# Reading a nanobody interface, edit by edit

The surface covered here is a mostly helical face of a DUF4168 domain-containing protein, where greasy patches and tyrosines sit among charged residues. The binder is a nanobody, which reaches its target mainly through three loops: CDR1, CDR2 and CDR3.

Target: MKNIIFALFALGISLQQVQAASAEQYVQAVEKINENYQQDTRNFLKTLDPMQRGFTAAQQAGFCQILGKYANDLYQAADVNRAYLDKQYANITKKDVIAQVLSSKEMQMLKRYNVQCNLN

Starting binder: EVQLLESGGGLVQAGDSLRLSCAASGRTFFNIIPGWFRQAPGKEREFVAAIYWSGGSTYYADSVKGRFTISRDNAKNTVYLQMNSLKPEDTAIYYCAARGLFLLLPATRTSGYNYWGQGTQVTVSS

Structure prediction before any mutation:
């Protein structure tokens, strides 16, 4: 439990996203998000037949869910930690983060195998 | 993992130009945002140039703005630093670096760069 502001509520205690105590802790949070994404994609790739030449519809849906979670986690980390961001990113949106995730070299390669994701 | 290898350094005279290259290898499912840093003897490593994630926008330290140009060839996984009008104060070891994630921190923040090359020496004599 790092950087959690303790709050008492009349109906109970809830966990909420809180700003990291430092920019270095924000970096660590993003690194954890990247590690989880890498693990999720490795686990997903293990489910593929080594001889298959693309994803089935169910496989594409599963991979797109992994990407959607990744983009959402990145956005939420940035949104809670806007104080540490470069000022040019002060108004960054989830759509901006999704566009960046989809622009990666790895994603451009997957488009050649007809893998496309509509993320919100 | 990402491995970075710089080349193109050397000894030149004030006013000369050099082009540094940084070849990236390895594979990852997240973006790598490349940048250049330099370190003169006895000084801390300082920011030189970076390409931002949104649309490939560039950012430069004030001391090099107008003289240096960062560029990227995604097909070759290579980042370039074109250095024009070199001055003796540009003498340093130049490091290619990359941000391995969507940190969105100021480009000058060294701790945001997870991948570093071994460096290439640039020496500018007067």
């Amino acid at each position: 439990m790092k950087n959690i502001i303790f709050a008492l509520f009349a109906l109970g205690i809830s966990l909420q996203q809180v700003q990291a105590a430092s920019a270095e802790q924000y970096v660590q949070a993003v690194e954890k998000i990247n590690e989880n994404y890498q693990q999720d994609t490795r686990n997903f790739l293990k489910t593929l037949d080594p001889m298959q030449r693309g994803f089935t519809a169910a496989q594409q849906a599963g991979f797109c869910q992994i990407l959607g979670k990744y983009a959402n986690d990145l956005y939420q980390a940035a949104d809670v930690n806007r104080a540490y961001l470069d000022k040019q990113y002060a108004n960054i949106t989830k759509k901006d983060v999704i566009a960046q995730v989809l622009s990666s070299k790895e994603m451009q390669m997957l488009k050649r195998y007809n893998v496309q994701c509509n993320l919100n | 993992e990402v491995q970075l290898l710089e080349s193109g350094g050397g000894l030149v005279q004030a006013g000369d130009s050099l082009r540094l290259s940084c070849a990236a290898s390895g594979r990852t499912f997240f973006n790598i945002i490349p940048g250049w840093f330099r370190q003169a003897p006895g000084k801390e490593r300082e920011f030189v140039a970076a390409i931002y994630w949104s649309g490939g926008s560039t950012y430069y330290a004030d001391s090099v703005k107008g003289r240096f140009t960062i560029s990227r060839d995604n097909a070759k996984n290579t980042v370039y630093l074109q250095m024009n009008s070199l001055k003796p104060e540009d003498t340093a070891i130049y490091y290619c670096a990359a941000r391995g994630l969507f940190l969105l921190l100021p480009a000058t923040r060294t701790s945001g760069y997870n991948y570093w090359g071994q460096g290439t020496q640039v020496t500018v004599s007067s």

Residues are numbered sequentially along each chain, not by an antibody scheme. On the target, V27, V30, L74 and V101 supply greasy surface, Y26, Y84 and Y89 supply aromatic rings, and E24, E31 and D86 supply negative charge. Every effect below is read from how a structure prediction model rates the interface, so structures and outcomes alike are computed, not measured. Each step edits the running best, and an edit is carried forward only if the result is predicted to be better.

## Step 1: F30Y

Problem: Suppose F30Y, in CDR1, were introduced into the binder. What would happen to its binding?

Solution: Probably little change at all, so F30 stays. The edit adds a hydroxyl to an aromatic ring. The model places neither version reliably on the target, so there are no contacts to explain the result.

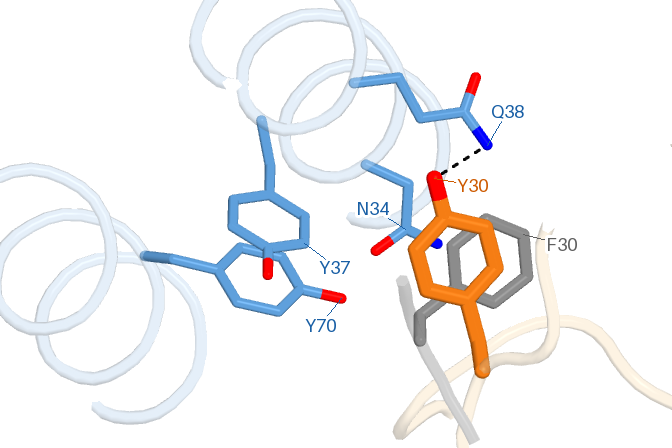
F30Y in close-up, old side chain gray, new one orange, with target residues N34, Y37, Q38 and Y70 in blue. Each close-up shows one of several predicted models, with close polar atoms joined by dashes; the discussion ignores those that don't recur across predictions.

## Step 2: G100N and A107Y

Problem: Are G100N and A107Y, both in CDR3, likely to make the binder stickier toward the target?

Solution: No, likely unchanged, and neither edit is kept. One swaps glycine for a polar side chain, the other alanine for a large aromatic one. The binder still has no dependable predicted placement, so the contacts are silent here too.

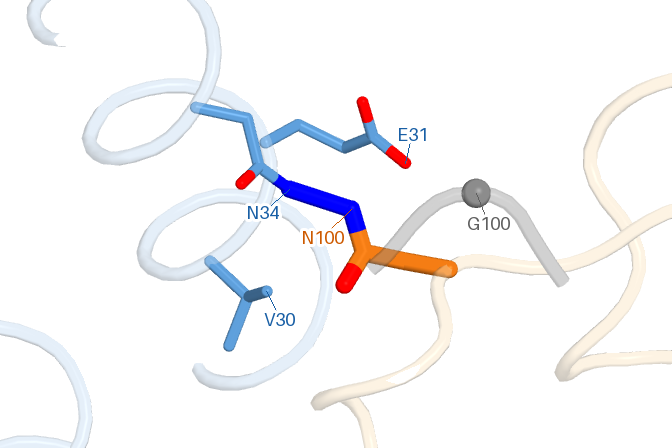
G100N in close-up, with target residues V30, E31 and N34.

## Step 3: Y52S and L103I

Problem: Is the pair Y52S, in CDR2, and L103I, in CDR3, likely to strengthen binding?

Solution: Yes, likely, and both edits join the running best. The model now settles on a placement. In it, the binder's I103 rests against target V27 and V30, while S52 makes no lasting contact. A greasy side chain on a greasy patch is a sensible match, but the earlier design offers no contacts for comparison, and the two edits came together, so neither can claim the gain.

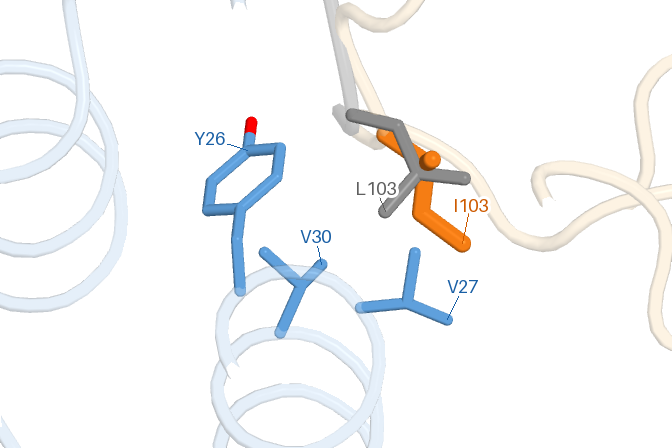
L103I in close-up, with target residues Y26, V27 and V30.

## Step 4: S54L, L101I and L105D

Problem: Report the expected binding outcome of S54L, in CDR2, with L101I and L105D, in CDR3, relative to the running best.

Solution: Likely impaired, and by a large margin; the running best stands. In it, L105 nestles among target A23, Y26, V27 and Y84, L101 makes a hydrogen bond to N34 through its backbone, and S54 has no steady contact. With the edits, the reliable placement is lost. A charged aspartate probably suits that largely greasy, aromatic pocket poorly, though the other two edits may share the blame.

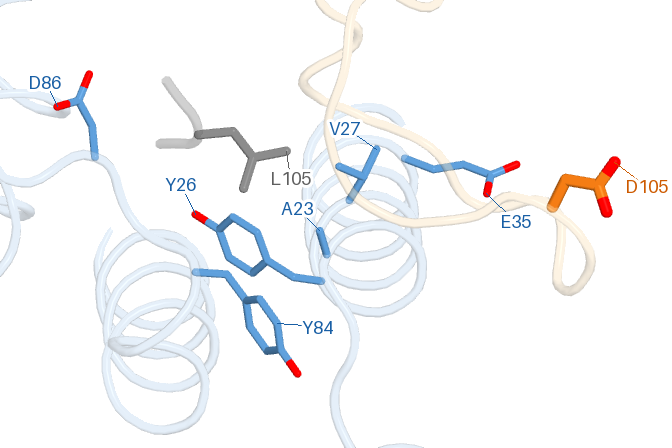
L105D laid onto the earlier design's pose, with target residues A23, Y26, V27, E35, Y84 and D86.

## Step 5: L104S

Problem: Suppose L104S, in CDR3, were introduced into the binder. What would happen to its binding?

Solution: It would probably weaken, and severely, so L104 stays. This leucine lies against target L85 and Y89, and its backbone hydrogen-bonds to Y26 and to the backbone of D86. With serine, no trustworthy placement remains. The edit stands alone, so the loss is its own. The likely reason is that a small polar side chain gives up the greasy contact.

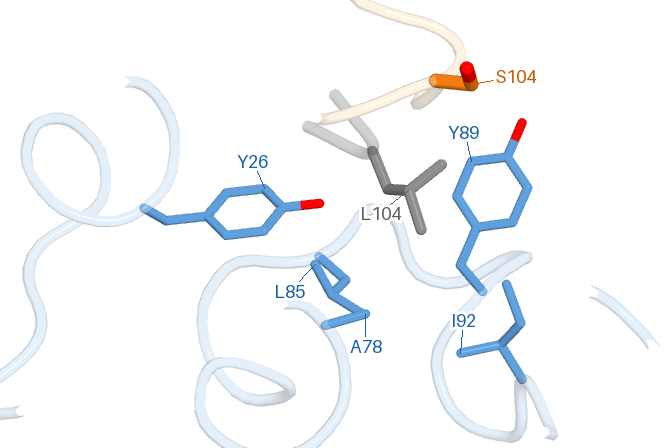
L104S laid onto the earlier design's pose, with target residues Y26, A78, L85, Y89 and I92.

## Step 6: S52M and F102V

Problem: Are S52M, in CDR2, and F102V, in CDR3, likely to make the binder stickier toward the target?

Solution: No, likely less sticky, and neither is carried forward. In the running best, F102 fills a site lined by target Y70, L74, Q100 and V101, and its backbone hydrogen-bonds to Y26. S52 touches nothing steadily. The edited binder has no clear placement. Valine is greasy but smaller than phenylalanine, so it may fill the site less well, though S52M could also contribute.

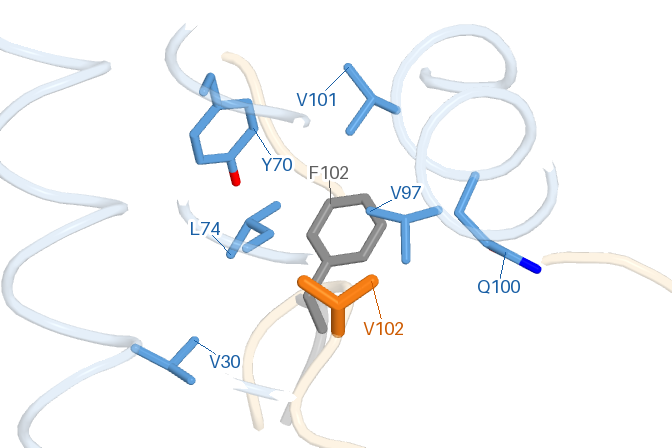
F102V in close-up, with target residues V30, Y70, L74, V97, Q100 and V101.

## Step 7: L105F and P106H

Problem: Is the CDR3 pair L105F and P106H likely to strengthen binding?

Solution: No, it probably weakens it, and the running best is unchanged. This time the placement survives. F105 keeps target A23, Y26 and V27 but trades Y84 for L85, and H106 replaces P106's packing on D86 with a backbone hydrogen bond to it. Elsewhere, binder R109 gains a salt bridge with D86 and a hydrogen bond to the backbone of Y84, and L104 gains I92. W53 loses its contact with Q100, and Y59 its hydrogen bond to Q88. With gains and losses on both sides, the contacts do not settle why the result is worse.

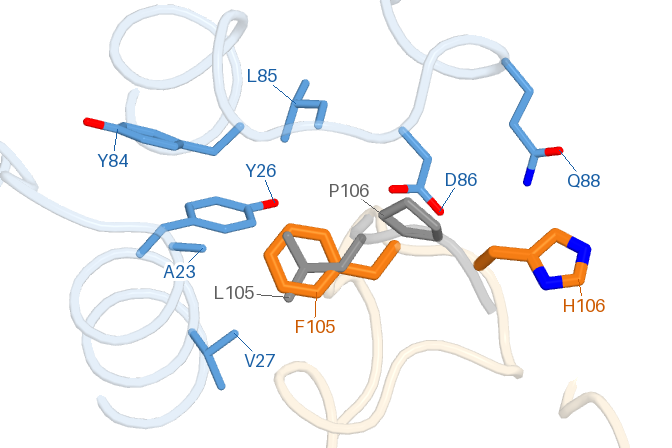
L105F and P106H in close-up, with target residues A23, Y26, V27, Y84, L85, D86 and Q88.

## Step 8: N31D and F102W

Problem: Report the expected binding outcome of N31D, in CDR1, and F102W, in CDR3, relative to the running best.

Solution: Likely impaired, again by a large margin, so N31 and F102 remain. N31 only grazes target Q38 and E106, whereas F102 sits in its site by Y70, L74, Q100 and V101. The edited pair leaves the model without a firm placement. Tryptophan is aromatic too, but it is larger and may not fit where phenylalanine does. N31D's part in the loss cannot be separated.

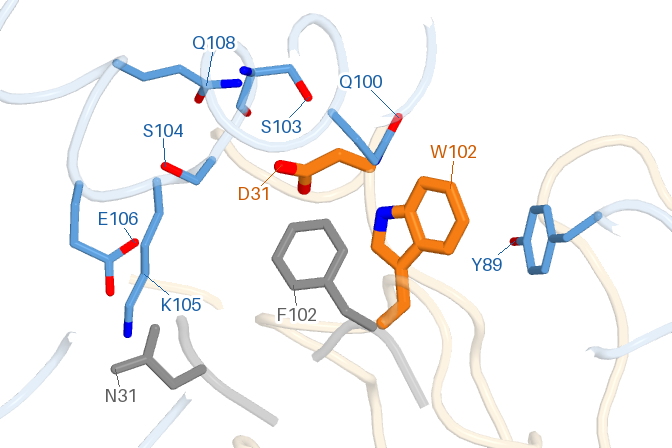
F102W and N31D in close-up, with target residues Y89, Q100, S103, S104, K105, E106 and Q108.

## Step 9: F30R and S111W

Problem: Suppose F30R, in CDR1, and S111W, in CDR3, were introduced into the binder. What would happen to its binding?

Solution: It would probably weaken, and both edits are dropped. In the running best, F30 lies along target K105, while S111 makes only slight contact with V27. The edited version has no reliable placement. Arginine would bring positive charge toward a positively charged lysine, a plausible handicap, but S111W may be just as responsible.

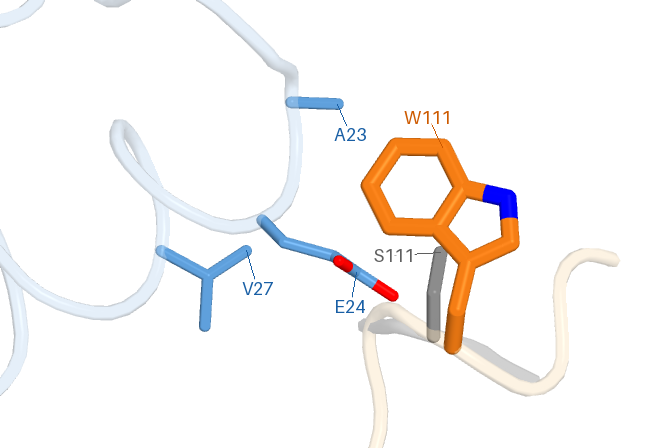
S111W in close-up, with target residues A23, E24 and V27.

## Step 10: S54A and N114D

Problem: Are S54A, in CDR2, and N114D, in CDR3, likely to make the binder stickier toward the target?

Solution: No, likely far less sticky, so the running best holds. N114 hydrogen-bonds to target E31, and S54 has no steady contact. After the edits, the confident placement is gone. Aspartate would set one negative charge near another, which probably hurts, although S54A came along with it.

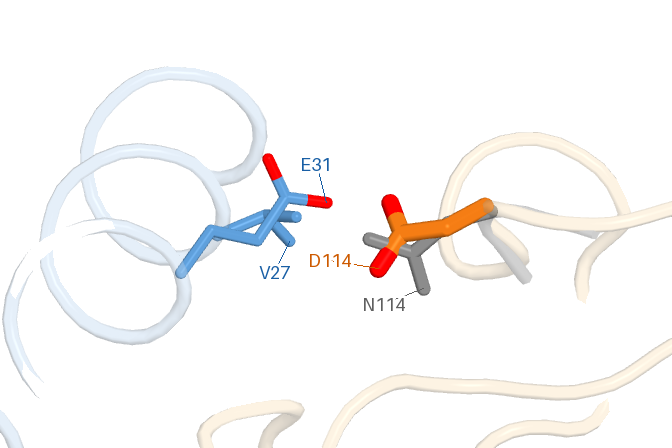
N114D laid onto the earlier design's pose, with target residues V27 and E31.

## Step 11: T28P and F102T

Problem: Is the pair T28P, in CDR1, and F102T, in CDR3, likely to strengthen binding?

Solution: No, it probably weakens it greatly, and neither edit is kept. T28 only brushes target E106, but F102 packs against Y70, L74, Q100 and V101. No dependable placement is predicted for the edited binder. Threonine is smaller and more polar than phenylalanine, so it likely fills this site poorly. T28P may add to the harm.

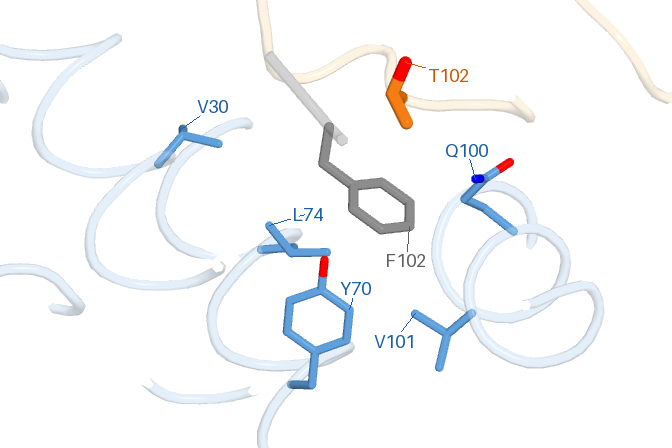
F102T in close-up, with target residues V30, Y70, L74, Q100 and V101.

## Step 12: L105I and S111I

Problem: Report the expected binding outcome of L105I and S111I, both in CDR3, relative to the running best.

Solution: Likely improved, and both edits are carried forward. I105 keeps target Y26, V27 and Y84 but gives up A23, which I111 now covers along with E24, where S111 had only grazed V27. In CDR1, F29 gains Y37 and T41 while F30 loses K105, and binder E1 forms a salt bridge with R42. The backbone hydrogen bonds from L101 to N34 and from L104 to Y26 disappear. The added greasy contact at 111 may help, but the pair cannot be split.

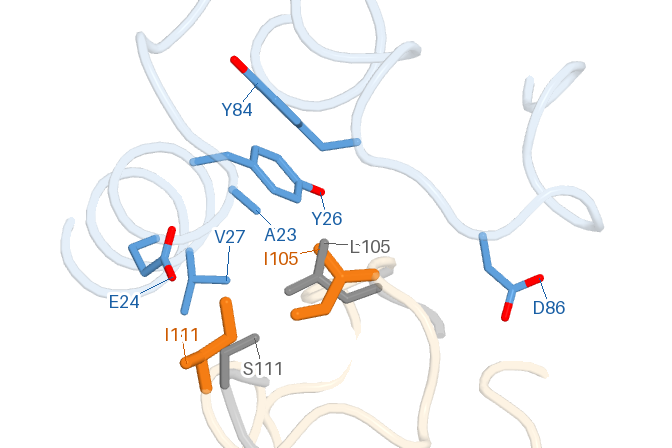
L105I and S111I in close-up, with target residues A23, E24, Y26, V27, Y84 and D86.

## Step 13: R109D

Problem: Suppose R109D, in CDR3, were introduced into the binder. What would happen to its binding?

Solution: It would probably weaken, so R109 stays. In the running best, R109 forms a salt bridge with target E24; D109 makes no steady contact. The edit acts alone, and swapping positive for negative charge beside a glutamate is a likely cause. The L101 and L104 backbone hydrogen bonds return, but E1 loses its salt bridge with R42, and F29 its packing on Y37 and T41.

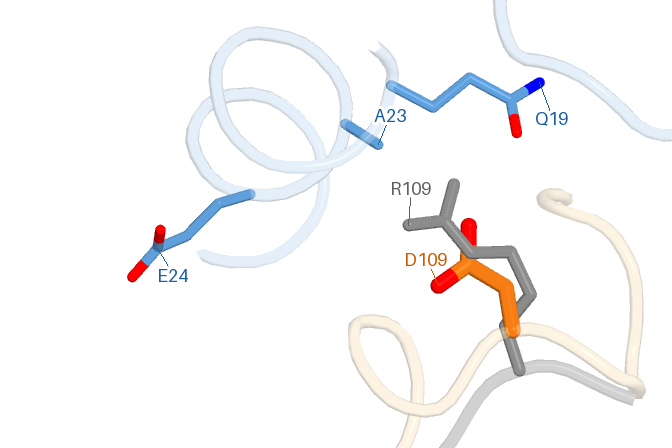
R109D in close-up, with target residues Q19, A23 and E24.

## Step 14: N114A

Problem: Is N114A, in CDR3, likely to make the binder stickier toward the target?

Solution: Yes, likely stickier, and A114 enters the running best. N114 had packed on target E31; A114 scarcely meets it, and E1's salt bridge with R42 is lost as well. The gain belongs to this single edit, yet the contacts only shrink, so they do not explain it.

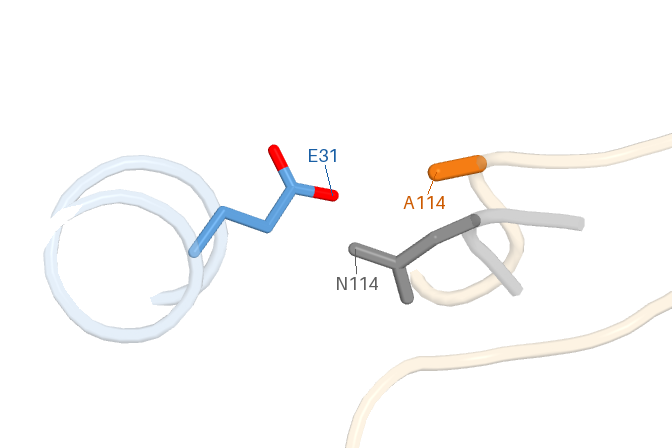
N114A in close-up, with target residue E31.

## Step 15: S52I, S57G and A107P

Problem: Are S52I and S57G, in CDR2, with A107P, in CDR3, likely to strengthen binding?

Solution: Yes, likely, and all three edits are kept. The contacts barely move. I52 adds a light touch on target Q88 to the one on Y89, P107 grazes D86 as A107 did, and G57, like S57, has no steady contact. Y59 loses its hydrogen bond to Q88. Nothing here clearly accounts for the gain, and no single edit can be credited.

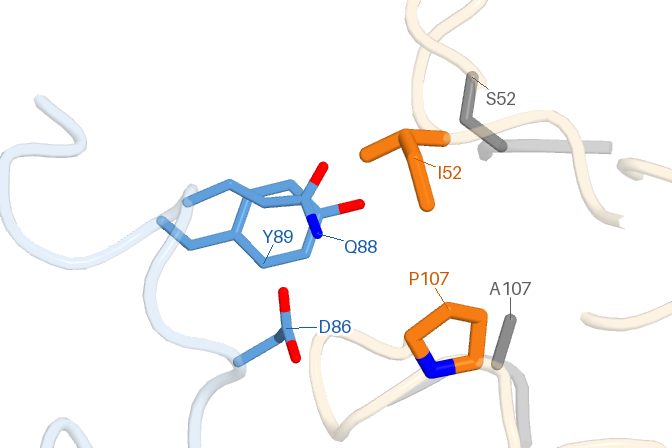
S52I and A107P in close-up, with target residues D86, Q88 and Y89.

## The finished design

The last running best is the overall best, predicted to be far better than the start and now confidently placed. It carries Y52I, S57G, L103I, L105I, A107P, S111I and N114A.

Final binder: EVQLLESGGGLVQAGDSLRLSCAASGRTFFNIIPGWFRQAPGKEREFVAAIIWSGGGTYYADSVKGRFTISRDNAKNTVYLQMNSLKPEDTAIYYCAARGLFILIPPTRTIGYAYWGQGTQVTVSS

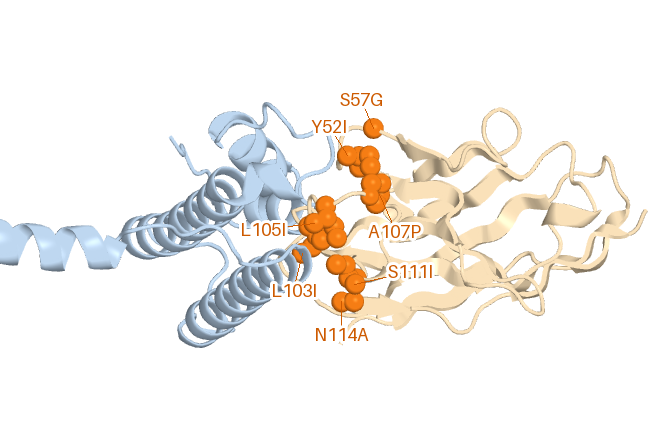
The whole final complex, target pale blue and binder pale orange, with side chains that differ from the start as orange spheres.

## What this target wants from a binder

The predictions favor a greasy CDR3 as the core of the interface. Position 102 favors phenylalanine, set among target L74, V97, Q100 and V101: valine, tryptophan and threonine all did worse, though always beside another edit. Position 104 wants leucine against Y89, and serine there is the clearest single loss. Isoleucine serves at 103, against V27 and V30, and at 105, against Y26, V27 and Y84. At 105, aspartate and phenylalanine came with worse results, each in company. Isoleucine at 111 covers A23 and the neighboring E24.

Charge matters at the edges. Arginine at 109 is favored near E24, and aspartate there is predicted to hurt. Facing E31, position 114 does best with small, uncharged alanine; aspartate fared badly, but alongside another edit.

CDR1 and CDR2 add aromatic support, with F29 over Q38, T41, R42 and L45, F30 on N34 and Y37, and W53 on Y89, I92 and Q100. Tyrosine at 30 looked neutral before any placement was settled, while arginine belonged to a losing pair. The things to avoid, then, are polar or negatively charged side chains in the greasy core, and negative charge facing E24 or E31.